The surface this binder covers is mostly helical, with a few loops at its edges. It offers a strongly acidic stretch, a greasy patch and a polar loop, so a binder has to satisfy quite different neighbours at once. The target is an HTH cro/C1-type domain-containing protein from unclassified Bradyrhizobium, and the binder is a minibinder of 63 residues built from three helices.

Target sequence: MNKVQRIKSPSGEDMVVLSAADYERLVEAAEDQRDSEIAERSRKAIERGEIETLTSAEAKELLATKSPLAFWRNKRGLTQGALSKASGVAQGFISEIEAGNKPGTAATLKKLATVLKLTVDDLI

Starting binder: SERFPFQASREEVRIMRRRLRKVQKKHPGLDFEDAVLKVLKAVYGSSPEWEEIERELREVLRQ

On the target, E28, E31, D32 and D35 form the acidic stretch, with D121 and D122 making a second acidic spot. L62, L63, P68, W72 and L118 supply greasy surface, and the loop from I51 to T55 runs beside S56 and A59. The binder's first helix lies across much of this, with R10, R14, R17, R18, R19 and K22 among its contacts. The loop before it, residues 3 to 9, follows the target's 42-to-56 region, while helices 2 and 3 add contacts near L63 and K60.

The structures are computed, and so is the direction of every binding change; no measurement has confirmed either. Each variant below is built on the current lead, which at first is the starting binder.

Would you be so kind as to tell me whether the A8W, E12D, R19K variant is predicted to bind more tightly or more loosely than the current lead? The binder's A8, in the loop before helix 1, shares a backbone-to-backbone H-bond with the target's L54. E12 lies against A39 and S42, and R19 forms salt bridges with D32 and D35.

Result: More tightly, by prediction, so all three changes are carried forward. W8 keeps the backbone H-bond and adds contact with L54, S56 and A59, plus an H-bond to S56. D12 forms a salt bridge with R43, and K19 keeps both of its own. A likely reason is that the large aromatic ring covers surface that alanine leaves open, though the three changes are not separated here.

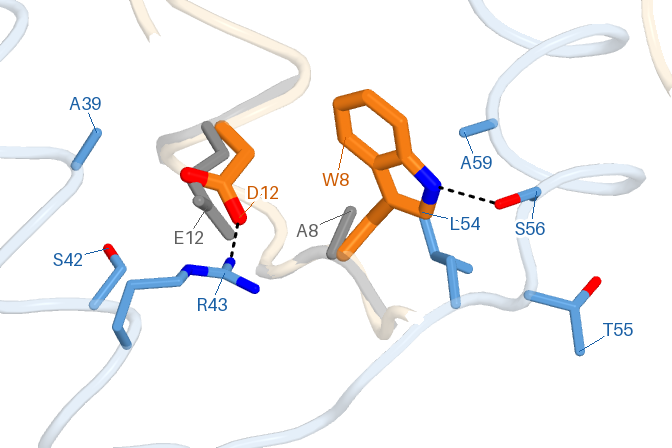
A8W and E12D, with the old side chains in gray, the new ones in orange and the target's A39, S42, R43, L54, T55, S56 and A59 in blue. These views use one predicted model apiece and draw its polar contacts as dashes; some don't hold up in repeat predictions, and the text doesn't count them.

After F32L and V43Y, how well is this binder expected to bind? Both residues sit in helix 2. F32 rests on the target's L63 and A64, while V43 uses its backbone to H-bond with S36.

Result: Probably less well than before, so neither change is kept. L32 loses its hold on the greasy patch, and Y43 lies over D35 and S36 instead of making the backbone H-bond. On helix 1, R10 and R17 each lose an H-bond to the target's backbone. Leucine is smaller than phenylalanine and may not fill the space by L63, but the pair cannot be untangled.

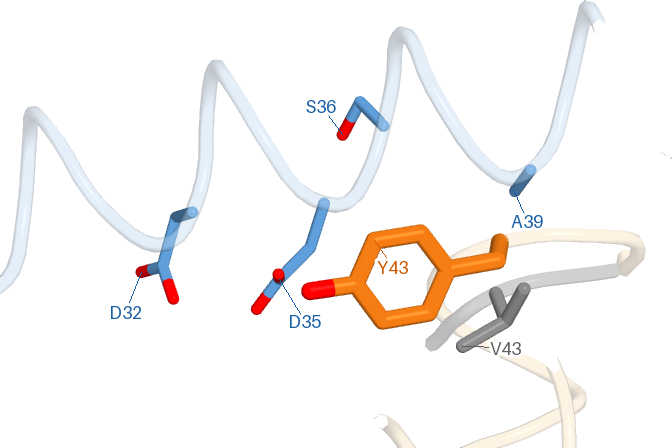
V43Y, with the old binder laid onto the new pose, near the target's D32, D35, S36 and A39.

Might the F6W, W8I variant be expected to bind the target more poorly? Both positions are in the loop before helix 1. F6 lies against the target's R43, and W8 covers L54, S56 and A59 while H-bonding to L54 and S56.

Result: Yes, poorer binding is expected, and the current lead stands. W6 only grazes S56 and leaves R43. I8 keeps the backbone H-bond with L54 and some contact with A59, but loses the rest. Isoleucine has neither the breadth of tryptophan nor a polar group for S56, which may explain part of the loss; the share due to F6W is unknown.

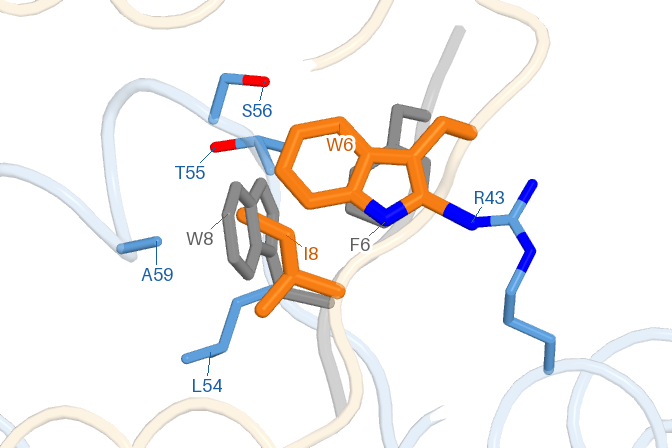
W8I and F6W beside the target's R43, L54, T55, S56 and A59.

I'm worried K19E and L20S might wreck binding. Should I be? K19, on helix 1, makes salt bridges with the target's D32 and D35. Its neighbour L20 has only slight contact with L63.

Result: Yes, binding is predicted to worsen, and by a wide margin; both changes are dropped. The binder settles in a different position, where E19 lies near the target's S9, S11, E13 and M15, with a like charge close by at E13. S20 makes no lasting contact. The likely reason is charge: a negative side chain should be repelled by the acidic surface that K19 was holding. L20S may add to the harm.

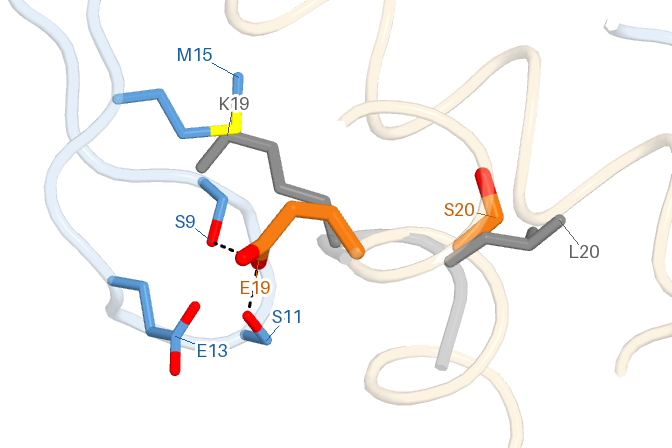
K19E and L20S, with the old binder laid onto the new pose, near the target's S9, S11, E13 and M15.

Would you be so kind as to say whether the W8S, A42L variant is predicted to bind more tightly or more loosely than the current lead? W8 has the broad contacts already described with the target's L54, S56 and A59. A42, on helix 2, comes just within reach of S36.

Result: More loosely, unfortunately, and by a large predicted margin, so the lead is unchanged. S8 retains only the backbone H-bond with L54, and L42 sits much as A42 did. Around them, F6 leaves R43 and Q7 loses its H-bonds to R43 and T53. Serine is probably too small to cover what the tryptophan covered, and the near-unchanged contact at 42 makes W8S the likelier culprit, without proving it.

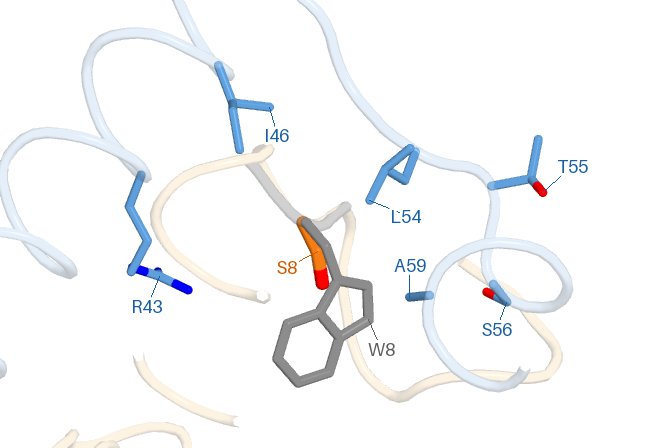
W8S beside the target's R43, I46, L54, T55, S56 and A59.

After F6L, R17A and L20I, how well is this binder expected to bind? F6 lies against the target's R43. R17, on helix 1, reaches the backbone of L62, T65 and I124 with side-chain H-bonds and rests on L63 and P68. L20 sits at the fringe of L63.

Result: Probably much less well than before, and none of the three is kept. A17 has only a trace of contact with L63, and L6 has light contact with L54, T55 and S56. I20 does gain contact with L63. Alanine cannot make the arginine's H-bonds, which is a plausible main reason, but F6L is changed at the same time.

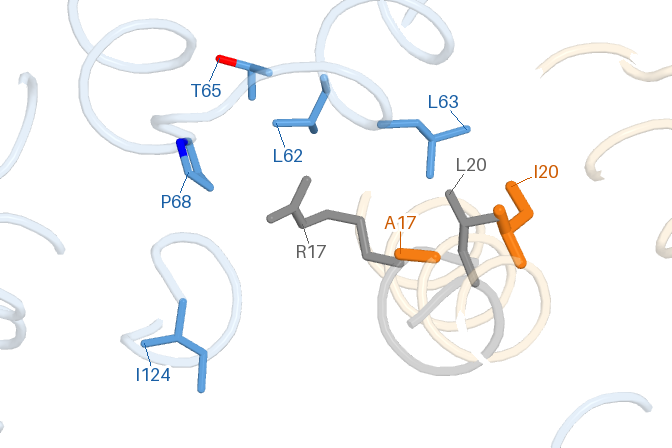
R17A and L20I beside the target's L62, L63, T65, P68 and I124.

Might the K26D variant be expected to bind the target more poorly? K26 is near the end of helix 1, where it forms a salt bridge with the target's E28.

Result: No; predicted binding is similar, and the change is not adopted. D26 makes no lasting contact, and nearby K22 loses its salt bridge with E31 as well. Two lost salt bridges would suggest some harm, so the contacts do not explain this result. Perhaps this end of the helix contributes little.

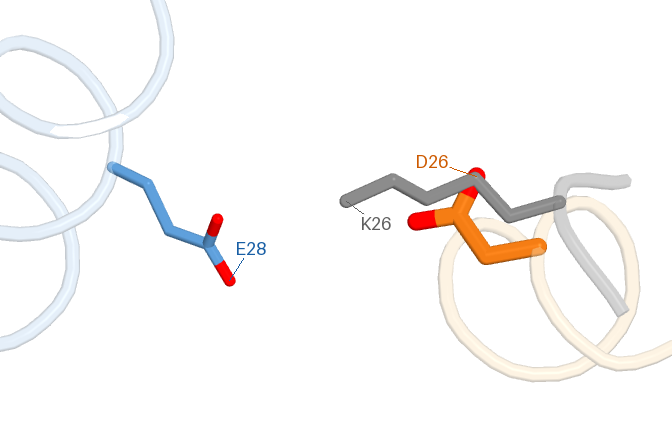
K26D near the target's E28.

I'm worried Q7E, R10H and E11T might wreck binding. Should I be? Q7 lies over the target's I46 and T53, H-bonds to T53, and uses its backbone to H-bond with R43. R10 makes salt bridges with E52 and D122, rests on W72 and L118, and H-bonds to the backbone of K117. E11 lies against I38.

Result: Yes, binding is predicted to worsen greatly, and all three changes are dropped. H10 keeps contact with W72 and an H-bond to D122 but loses both salt bridges. E7 and T11 hold on only weakly. Histidine is shorter than arginine and usually uncharged, so it is a poor stand-in between two acids; how much each change costs is not known.

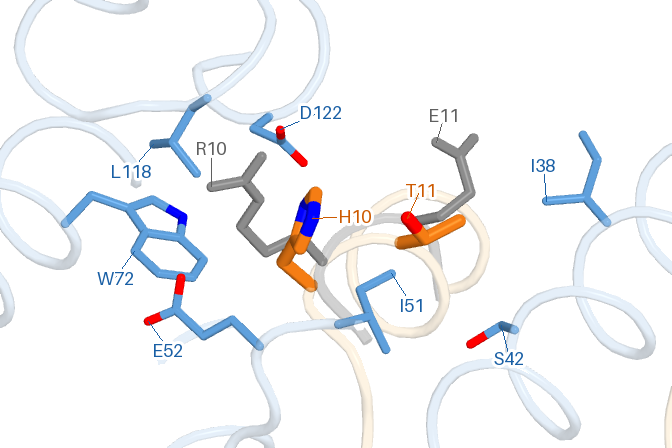
R10H and E11T beside the target's I38, S42, I51, E52, W72, L118 and D122.

Would you be so kind as to tell me whether the Q63A variant is predicted to bind more tightly or more loosely than the current lead? Q63 is the binder's last residue, and it makes slight contact with the target's K60.

Result: Neither; it is predicted to bind about as well, and the lead stays as it is. A63 has the same slight contact with K60. With so little at stake in the side chain, little change is a reasonable outcome.

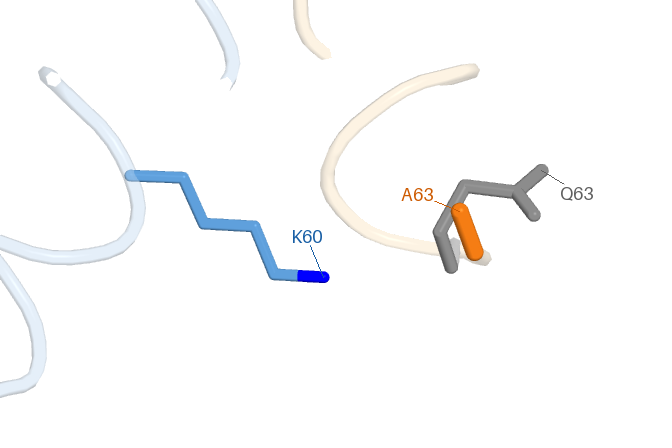
Q63A near the target's K60.

After Q7L, R17F and E56Y, how well is this binder expected to bind? Q7 and R17 have the contacts given above. E56, on helix 3, lies against the target's S56.

Result: Probably less well than before, so none is carried forward. L7 keeps the backbone H-bond to R43 and its place over I46 and T53, losing only the side-chain H-bond to T53. F17 rests on L62 and L63 but makes none of the arginine's H-bonds, and Y56 has weaker contact with S56. The likely reason is that a greasy ring cannot replace the polar reach of R17, though the other changes may contribute.

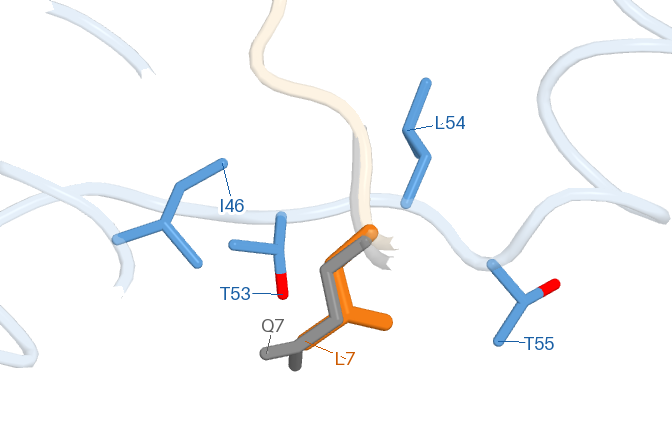
Q7L beside the target's I46, T53, L54 and T55.

Might the W8Y, L20W, V60Q variant be expected to bind the target more poorly? W8 and L20 are as before. V60, on helix 3, touches the target's S56, A57 and K60, and its backbone H-bonds to K60.

Result: Yes, poorer binding is expected, and the lead does not change. Y8 keeps the backbone H-bond and contact with S56 and A59, but loses its side-chain contact with L54 and its H-bond to S56. W20 gains L63 just as F32 leaves it. Q60 gains an H-bond to S56 but gives up its other contacts. Tyrosine's smaller ring may cover less than tryptophan's, yet no single change can be blamed.

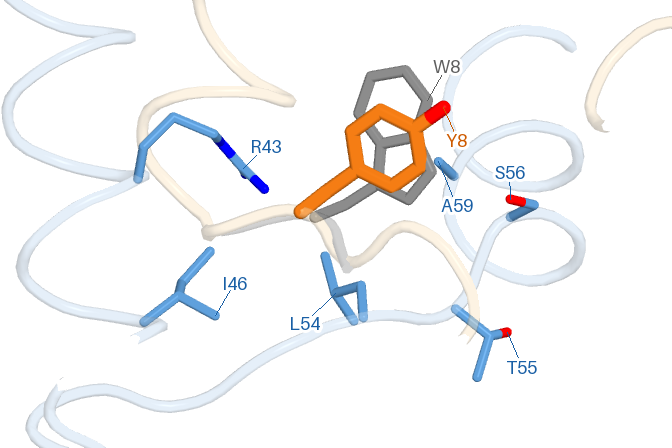
W8Y beside the target's R43, I46, L54, T55, S56 and A59.

I'm worried R21L might wreck binding. Should I be? R21 is on helix 1, at the margin of the interface, with only a light touch on the target's I124.

Result: No, it seems to leave predicted binding alone, and the change is not adopted. L21 has no lasting contact with the target, while V13 and L20 come to rest on L63. The likely reason is simply that R21 had little to lose.

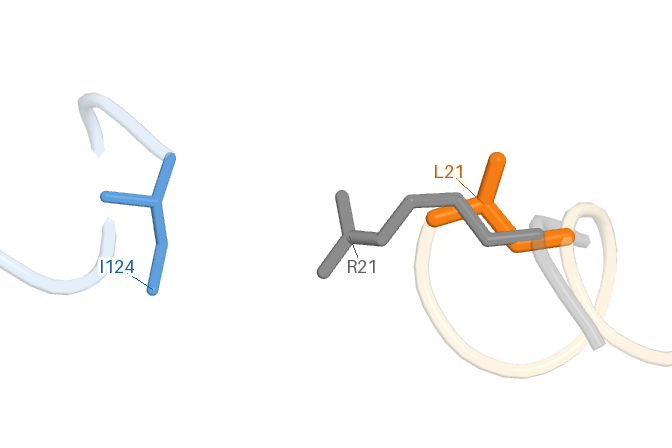
R21L near the target's I124.

Would you be so kind as to say whether the Q7D, R14E, K19R variant is predicted to bind more tightly or more loosely than the current lead? Q7 and K19 are as described. R14, on helix 1, lies against the target's D121 and D122 and forms a salt bridge with D122.

Result: More loosely, and by a large predicted margin, so nothing is kept. E14 loses the salt bridge and sits close to D121, a like charge. D7 loses both of Q7's H-bonds, while R19 keeps the salt bridges of K19. Repulsion between E14 and the acidic spot is a likely cause, with Q7D possibly adding to it.

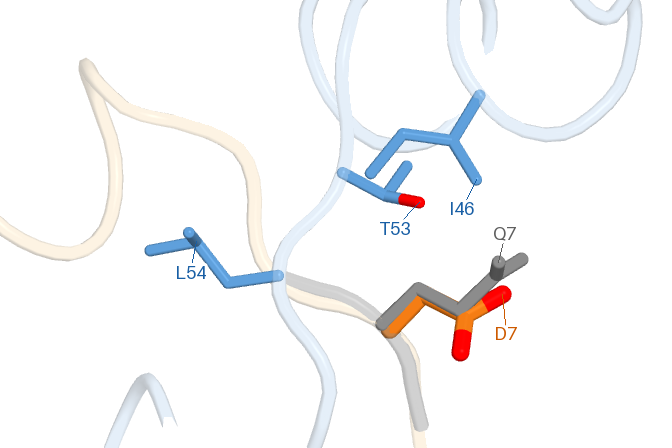
Q7D beside the target's I46, T53 and L54.

After Q7K and S47L, how well is this binder expected to bind? Q7 has its H-bonds to the target's R43 and T53 and its contact with I46. S47, in the loop after helix 2, has no lasting contact with the target.

Result: Probably better than before, so both changes join the current lead. K7 keeps the backbone H-bond to R43 and the contact with I46 and T53, but gives up the side-chain H-bond to T53. L47 comes just near enough to graze R43, and K26 loses its salt bridge with E28. These contacts do not explain the gain, and the two changes are not separated.

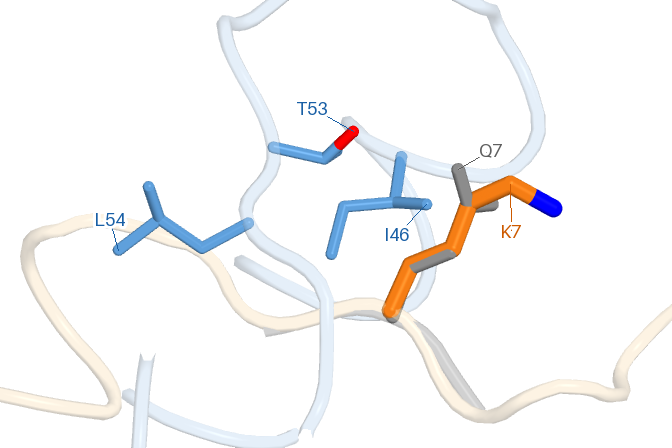
Q7K beside the target's I46, T53 and L54.

Might the Y44M variant be expected to bind the target more poorly? Y44 is on helix 2, where its ring lies against the target's A39.

Result: No; it is predicted to bind better, and M44 is carried forward. M44 itself has only faint contact with A39 and R43, so the gain is not in its own contacts. Nearby, S46 forms an H-bond to S36 and L47 lies against E40, while V13 reaches A59. Perhaps the slimmer, more flexible side chain lets the neighbouring loop sit closer.

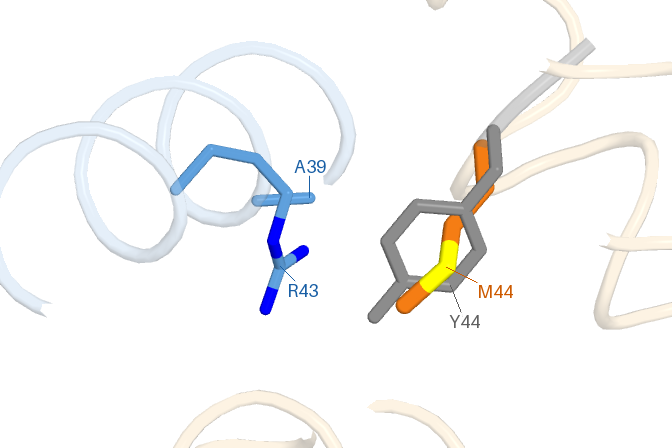
Y44M beside the target's A39 and R43.

I'm worried R3N and R21Y might wreck binding. Should I be? R3, near the start of the binder, forms a salt bridge with the target's E47. R21 has its light touch on I124.

Result: No, predicted binding is about the same, and the lead is retained. N3 is left with slight contact at E47, and Y21 has none that lasts. Asparagine carries no charge to pair with E47, so that salt bridge probably adds little at this outer edge.

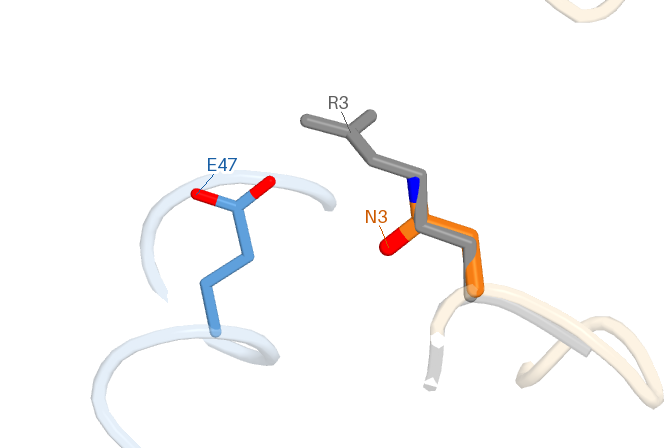
R3N near the target's E47.

Would you be so kind as to tell me whether the W8D variant is predicted to bind more tightly or more loosely than the current lead? W8 still covers the target's L54, S56 and A59, with H-bonds to L54 and S56.

Result: More loosely, and by a large predicted margin, so W8 stays. D8 has only weak contact with I46, E52, T53 and L54, and even the backbone H-bond with L54 is gone. F6 also leaves R43, and K7 loses its backbone H-bond there. A small, charged side chain is probably a poor replacement for a broad aromatic one, and here no other change shares the blame.

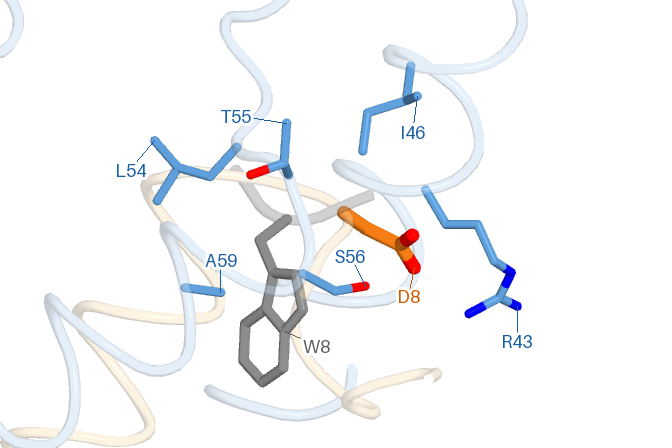
W8D beside the target's R43, I46, L54, T55, S56 and A59.

The best design overall is therefore the lead that carries A8W, E12D, R19K, Q7K, S47L and Y44M. It is predicted to bind far better than the starting binder.

Final binder: SERFPFKWSREDVRIMRRKLRKVQKKHPGLDFEDAVLKVLKAVMGSLPEWEEIERELREVLRQ

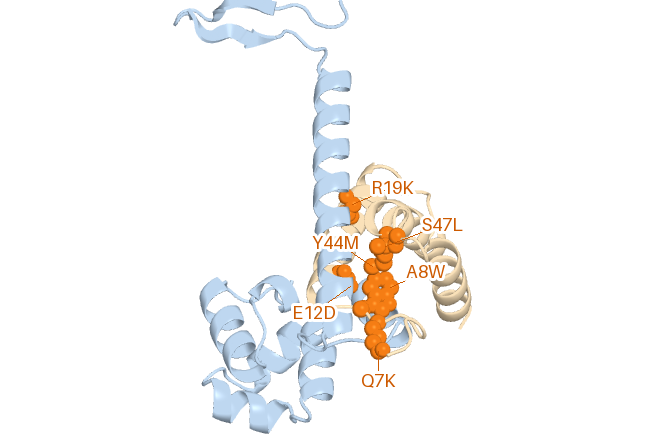
The whole final complex, with the target in pale blue, the binder in pale orange and the side chains that differ from the start as orange spheres.

What does this target want from a binder? The predictions favor a broad aromatic side chain at position 8, over L54, S56 and A59. Every replacement tried for W8 is predicted to weaken binding, and W8D does so alone. Along helix 1, they favor positive charge facing the acids: R10 toward E52 and D122, R14 toward D122, and K19 toward D32 and D35. Negative charge at 14 or 19 accompanies large predicted losses, though always alongside other changes. R17 appears to matter for its H-bonds to the target's backbone, since neither alanine nor phenylalanine comes out well there, again in combinations.

At position 7, lysine appears in a better variant, leucine in a worse one, and the acids in much worse ones, so avoiding negative charge there is sensible but not proven. F32 seems worth keeping against L63 and A64. At 44, methionine is favored over tyrosine even though it touches less, a reminder that more contact at one residue is not always better. The edge is forgiving: changes at 21, 26 and 63, and R3N alongside R21Y, leave predicted binding about the same. Effort is better spent on the centre, keeping the tryptophan and the positive charges in place.